# Tuning an antibody against acylphosphatase

The starting design is an antibody Fv with no reliably predicted position on its target, an acylphosphatase from Bacillota. All structures and binding effects here are computed, not measured.

Target: MKRYNMIFKGRVQGVGFRYKSYLLANELGLTGDVNNLYDGDVELNIQGDREKIDLFLEKLAMDRFIRIDDIEIKEKELINNEEKFKLS

Starting design: VH: QVQLQESGAGLVKPSETLSLTCGVAGGAFTIFSYSWIRQPPGKGLEWIGEIDSGGSTNYNPSLKSRVTISVDTSKSQFSLKLSSVTAADTAVYYCARAPAGKFGPSPLAYWGQGTLVTVSS VL: DIQMTQSPSILSASVGDRVTITCRASQSISDGLAWYQQKPGKAPTLVIYDASSLASGVPSRFSGTESGTEFTLTISSLQPDDFATYYCQQYYSYPLTFGQGTKLEIK

Modelled complex:
């Protein structure tokens, strides 16, 4: 079990990023949330099995309209009792 | 912020193999494509080749017979081997990262600082 | 291979000048062109991608345009930080190819 804060940079707003993240994360049993930032970036918190988090990123990058220029990643402490991935 | 750093021997003898590693820190590794570029002292830039997250490569035809690019996802590293070097292979070697989510070639937004490799007897 | 021919090789200018650097592709590359800035002893940095889009953090005095196979980088009011060597690069098809560079020097 790992938890990460991720800041996605690139063409990541207005391309369905948050909705696609929500669907994919819950399908993979990952928990967390996703938010648009005012500077055009997307902030994502994600918790779960490391292999599933890697798969989440790979599948998200397969999207035709999302372009990820960079991801700033920080490992965070686990949150107890987080049950789902939320759209915020 | 993502950081790319080249490492390897700065001096290589003629006919030997130049070997460099690029370490990637501060960001996700597996969804991006990575390139090697070189620049002879006082000259322009030459693209050597790239490797994607699945290990698929594209090489400059001018170097293809001598170039191997490989990836080690467990170490967040990719590497360059250039065989049978001559003085003409003396250059600053850069690693760089392309954005994820595009099909085909992409611009290079993040570069390492470069490392000089000298081919000398 | 797509050849990128860059001109001029050297451009002398003063702070405040409007400068233009040109890059011509040997065939159509659509908008698959980037411009890089390189200062001595440093790696290149991305300035323009997709022919006309500013890279993150690049001042708005930089702009790129295209007409057919001719691509232009313009700096509208040259600043001291802009003296560097500039390279164009096509990424429409493999192999990726660069122009020979334009050195922008202080007059």

Numbering runs sequentially along each chain. Each candidate is built from, and compared with, the best design so far, called the incumbent.

## 1. Heavy-chain K102

Q: What does K102->Y do in CDR-H3?

A: The candidate ranks lower and is dropped. An aromatic ring replaces a positive charge, but neither design docks clearly enough for contacts to explain the result.

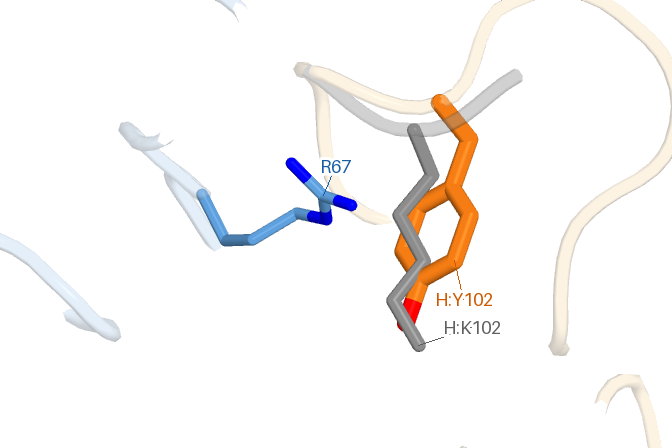
Heavy-chain K102->Y with target R67, showing the old side chain in gray, the new in orange and the target in blue. Only one of the repeated predictions is pictured each time, with dashes for its possible hydrogen bonds; the discussion ignores those that don't recur across predictions.

## 2. Heavy-chain F103

Q: How does the neighboring swap F103->N fare?

A: It ranks about the same, so the starting design stays. With either ring or amide, the antibody's placement is uncertain.

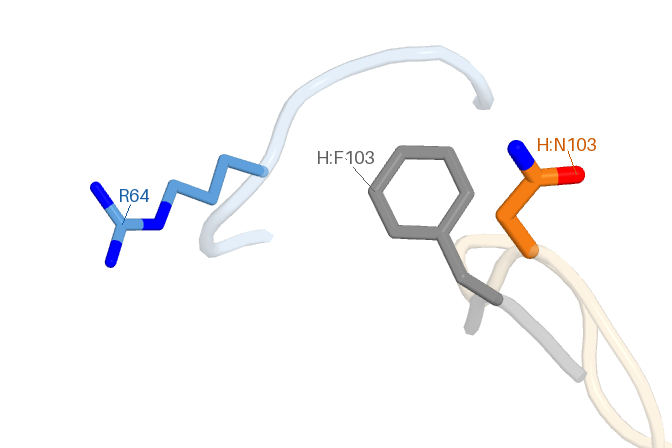
Heavy-chain F103->N with target R64.

## 3. Heavy-chain G101

Q: What follows from G101->S in the same loop?

A: This candidate underperforms in silico and is discarded. Serine may restrict the backbone, though there is no dependable docked structure to support that.

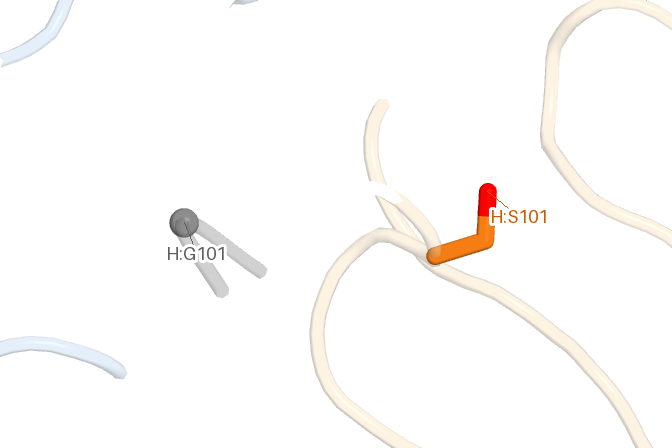
Heavy-chain G101->S, with the old binder overlaid on the new pose.

## 4. Heavy-chain A109

Q: What happens with A109->L, late in CDR-H3?

A: It is predicted to bind far better and becomes the incumbent. A defined pose emerges, with the leucine against target D69. Its longer side chain may help seat the loop on that target strand.

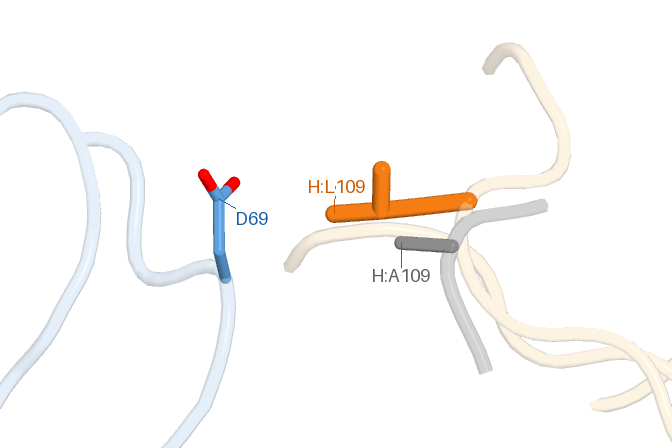
Heavy-chain A109->L with target D69.

## 5. Heavy-chain G101

Q: How does G101->D compare?

A: It is a poorer predicted binder, so glycine stays. Glycine grazes target A61, D63, R64 and I66, whereas aspartate holds no lasting contact, perhaps because it is crowded or repelled by D63. Heavy-chain K102 and F103 gain contacts with target M62 and R64, respectively, without rescuing the candidate.

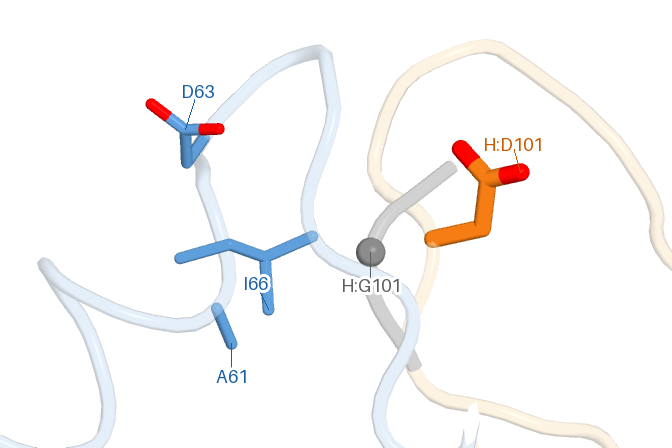
Heavy-chain G101->D with target A61, D63 and I66.

## 6. Heavy-chain F103

Q: What does F103->N do with heavy-chain L109 in place?

A: The ranking is essentially unchanged, and the incumbent stays. Neither side chain consistently reaches the target, which may explain the indifference.

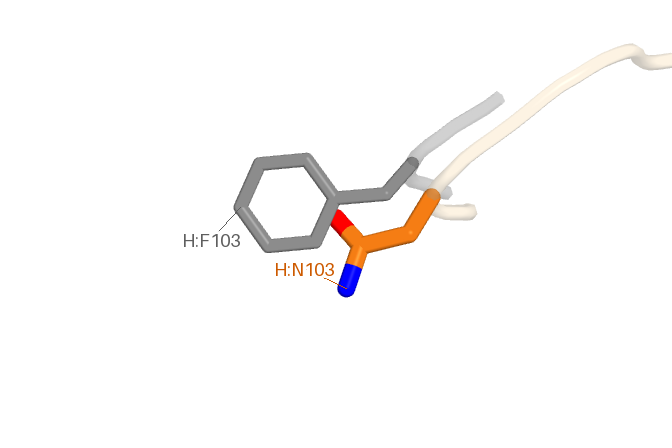
Heavy-chain F103->N in close-up.

## 7. Heavy-chain G26 and A100

Q: What comes of pairing G26->H in CDR-H1 with A100->E in CDR-H3?

A: The pair ranks far lower and is rejected. In the incumbent, G26 brushes target D70 and E72, and A100 makes a backbone-to-backbone hydrogen bond with target I68. The candidate has no reliable placement. Added bulk, or negative charge near an acidic surface, could be responsible, but neither swap is tested alone.

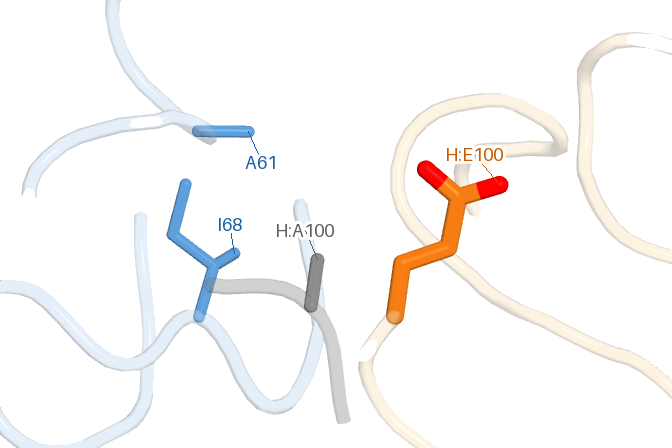
Heavy-chain A100->E, overlaid on the earlier pose, with target A61 and I68.

## 8. Heavy-chain T30

Q: What is the effect of T30->I in CDR-H1?

A: The swap is predicted to stabilize the complex and is carried forward. Threonine has no persistent partner, while isoleucine rests against D54 and L57 on a target helix, plausibly burying nonpolar surface. Heavy-chain K102 and F103 also pick up contacts with target M62 and R64, respectively.

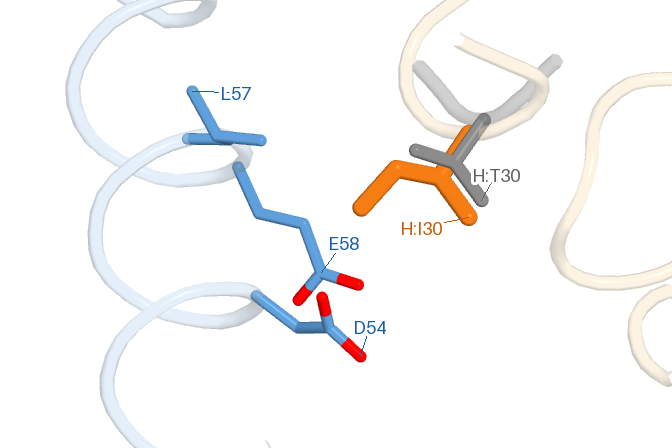
Heavy-chain T30->I with target D54, L57 and E58.

## 9. Heavy-chain I30

Q: Where does I30->V rank?

A: It ranks lower, and isoleucine is kept. One carbon shorter, valine loses target D54 and only skims L57, suggesting that reach matters as well as hydrophobicity. Elsewhere, heavy-chain R97 gains packing against target D70, while heavy-chain F103 loses target R64.

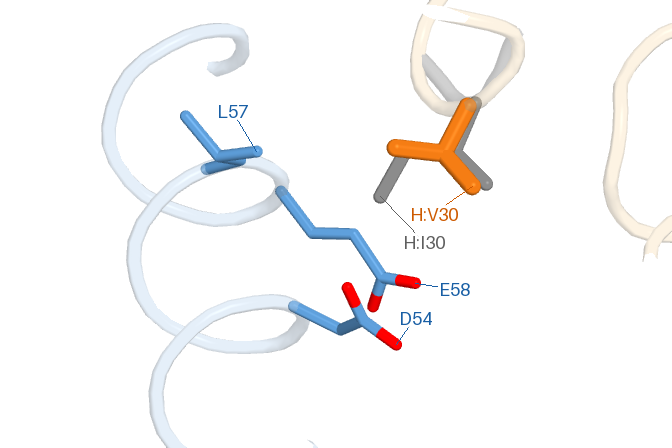
Heavy-chain I30->V with target D54, L57 and E58.

## 10. Heavy-chain F32

Q: How does the design respond to F32->R in CDR-H1?

A: It is predicted to bind far worse, so phenylalanine remains. The ring lies across target I68, D69 and D70, and with arginine no clear docking survives. Despite the nearby acids, this spot seems to need the ring's packing more than a positive charge.

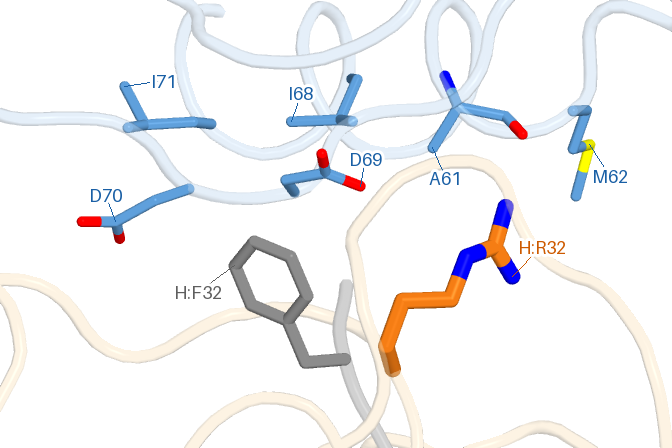
Heavy-chain F32->R, overlaid on the earlier pose, with target residues including I68, D69 and D70.

## 11. Heavy-chain A28 and K102

Q: What do A28->S in CDR-H1 and K102->R in CDR-H3 do together?

A: The candidate underperforms in silico, and neither swap is kept. Serine preserves alanine's backbone hydrogen bond and packing with target I71 but loses I73, a nonpolar neighbor that may suit a hydroxyl poorly. Arginine loses lysine's contact with target M62. Either loss could matter.

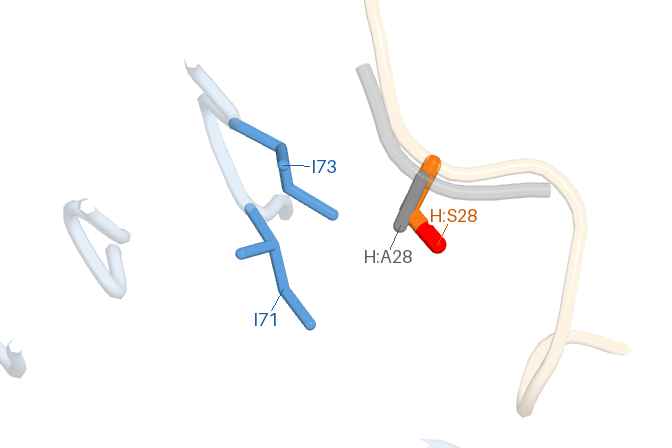
Heavy-chain A28->S with target I71 and I73.

## 12. Heavy-chain F32 and K102

Q: What about F32->P combined with K102->R?

A: This is a far poorer predicted binder and is set aside. The incumbent's F32 touches target I68 through D70, and its K102 touches M62, but the candidate cannot be placed with confidence. Losing the ring is a plausible cause, as in candidate 10, although proline's rigid backbone and the arginine may contribute.

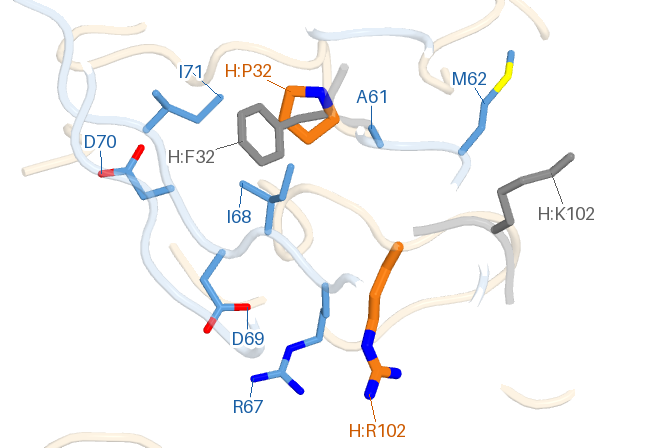
Heavy-chain F32->P and K102->R, overlaid on the earlier pose, with target residues including M62, I68, D69 and D70.

## 13. Heavy-chain Y110

Q: How does Y110->K, at the end of CDR-H3, turn out?

A: It is predicted to destabilize the complex, so tyrosine stays. Tyrosine leans on target D70, whereas lysine finds no steady partner. A broad ring apparently serves better here than a flexible chain of complementary charge.

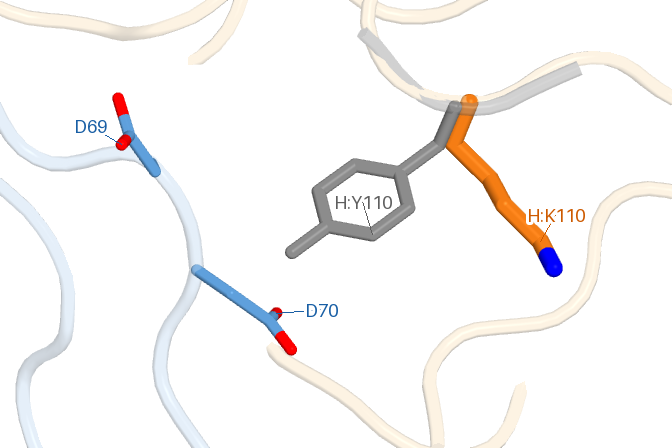
Heavy-chain Y110->K with target D69 and D70.

## 14. Heavy-chain I30 and P99

Q: What results from I30->N in CDR-H1 plus P99->Y in CDR-H3?

A: The candidate is predicted to bind worse, and the incumbent holds. Asparagine trades packing against target D54 and L57 for a hydrogen bond to the I68 backbone. Tyrosine gives up proline's contact with target R67, hydrogen-bonds to the backbones of R50 and E51, and presses against R50 and D54. The antibody sits differently, so these bonds belong to another arrangement, and neither swap can be singled out.

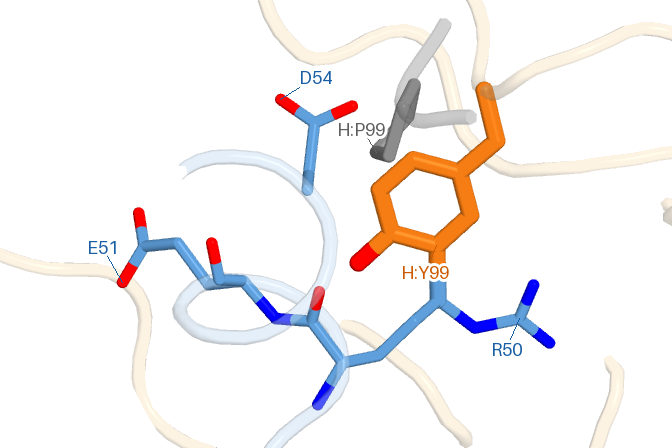
Heavy-chain P99->Y with target R50, E51 and D54, the old binder overlaid on the new pose.

## 15. Heavy-chain D52 and F103

Q: How do D52->N in CDR-H2 and F103->D in CDR-H3 fare together?

A: The pair outperforms the incumbent in silico and is adopted. Position 52 has no stable target contact before or after, and aspartate 103 gives up phenylalanine's contact with target R64. Heavy-chain K102 loses target M62, while light-chain Y49 gains packing against target R67. The benefit may be indirect, and the contacts do not reveal which swap supplies it.

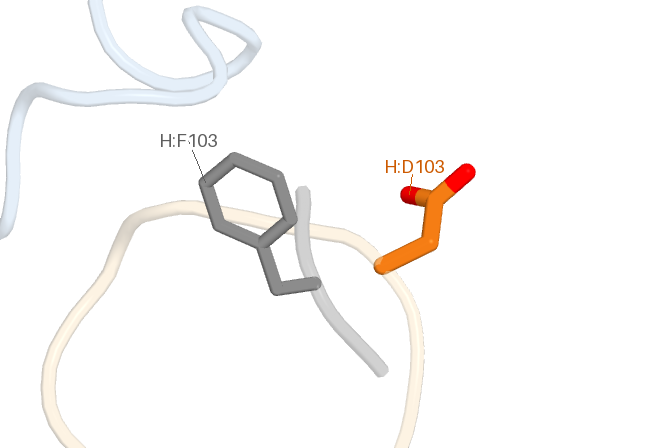
Heavy-chain F103->D, with the old binder overlaid on the new pose.

## 16. Heavy-chain G27 and L109

Q: What happens when G27->Y in CDR-H1 accompanies L109->F in CDR-H3?

A: The candidate ranks lower and is not retained. Glycine lightly touches target D70 and I71, whereas tyrosine contacts M6, R50, D54, L57 and I73, hydrogen-bonding to R50 and D54. Phenylalanine keeps leucine's contact with target D69, and heavy-chain I30 and P99 gain target E58 and D69, respectively.

However, heavy-chain V2 loses its backbone hydrogen bond and packing with target D70, and heavy-chain A28 loses its backbone bond to target I71. Whichever swap is responsible, these losses may outweigh the added contacts.

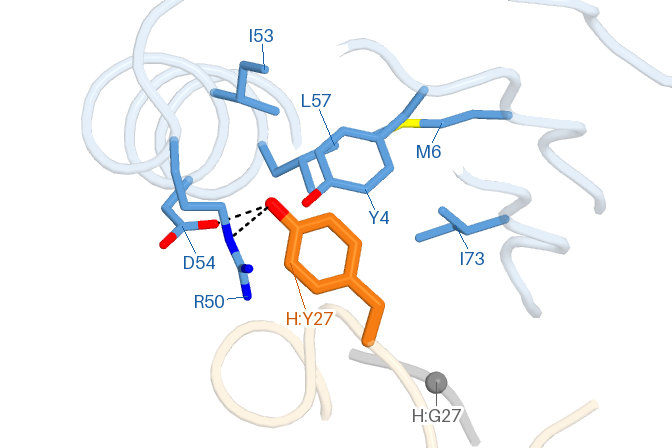
Heavy-chain G27->Y with target residues including M6, R50, D54, L57 and I73, the old binder overlaid on the new pose.

## The resulting design

Candidate 15 is the best overall, carrying heavy-chain T30->I, D52->N, F103->D and A109->L. It is predicted to bind far better than the start, with moderate confidence in the modelled interface.

Final design: VH: QVQLQESGAGLVKPSETLSLTCGVAGGAFIIFSYSWIRQPPGKGLEWIGEINSGGSTNYNPSLKSRVTISVDTSKSQFSLKLSSVTAADTAVYYCARAPAGKDGPSPLLYWGQGTLVTVSS VL: DIQMTQSPSILSASVGDRVTITCRASQSISDGLAWYQQKPGKAPTLVIYDASSLASGVPSRFSGTESGTEFTLTISSLQPDDFATYYCQQYYSYPLTFGQGTKLEIK

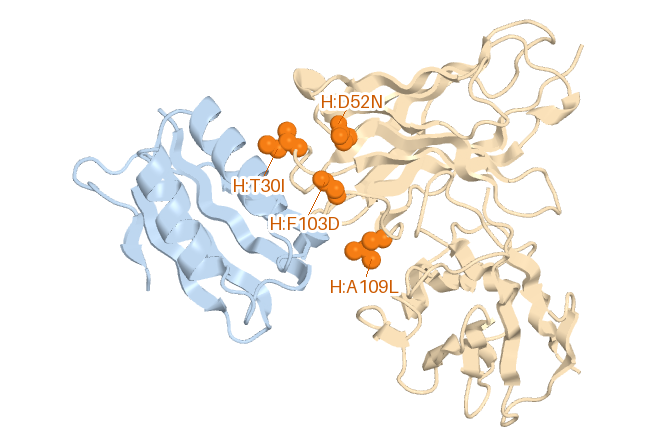
The final complex, with the target pale blue, the binder pale orange and side chains that differ from the start as orange spheres.

## What this target wants

The predictions favor a binder that grips the target strand from R67 to I73. Heavy-chain A28 and A100 bond backbone to backbone with target I71 and I68, respectively, and small side chains appear to suit both, though neither is varied alone. Around target D69 and D70, the models favor rings at heavy-chain 32 and 110 and leucine at 109. Heavy-chain R97 forms a salt bridge with target D70, which heavy-chain V2 also holds, while heavy-chain P99 and light-chain Y49 meet target R67.

Against the target's helical surface, the predictions favor nonpolar side chains with enough reach: heavy-chain I30 meets target D54 and L57, and heavy-chain I31 covers target L57, E58 and A61.

They disfavor replacing the interface rings with positive charges, shortening heavy-chain I30, putting serine or aspartate at heavy-chain G101, and gaining side-chain contacts at the expense of backbone hydrogen bonds to the strand.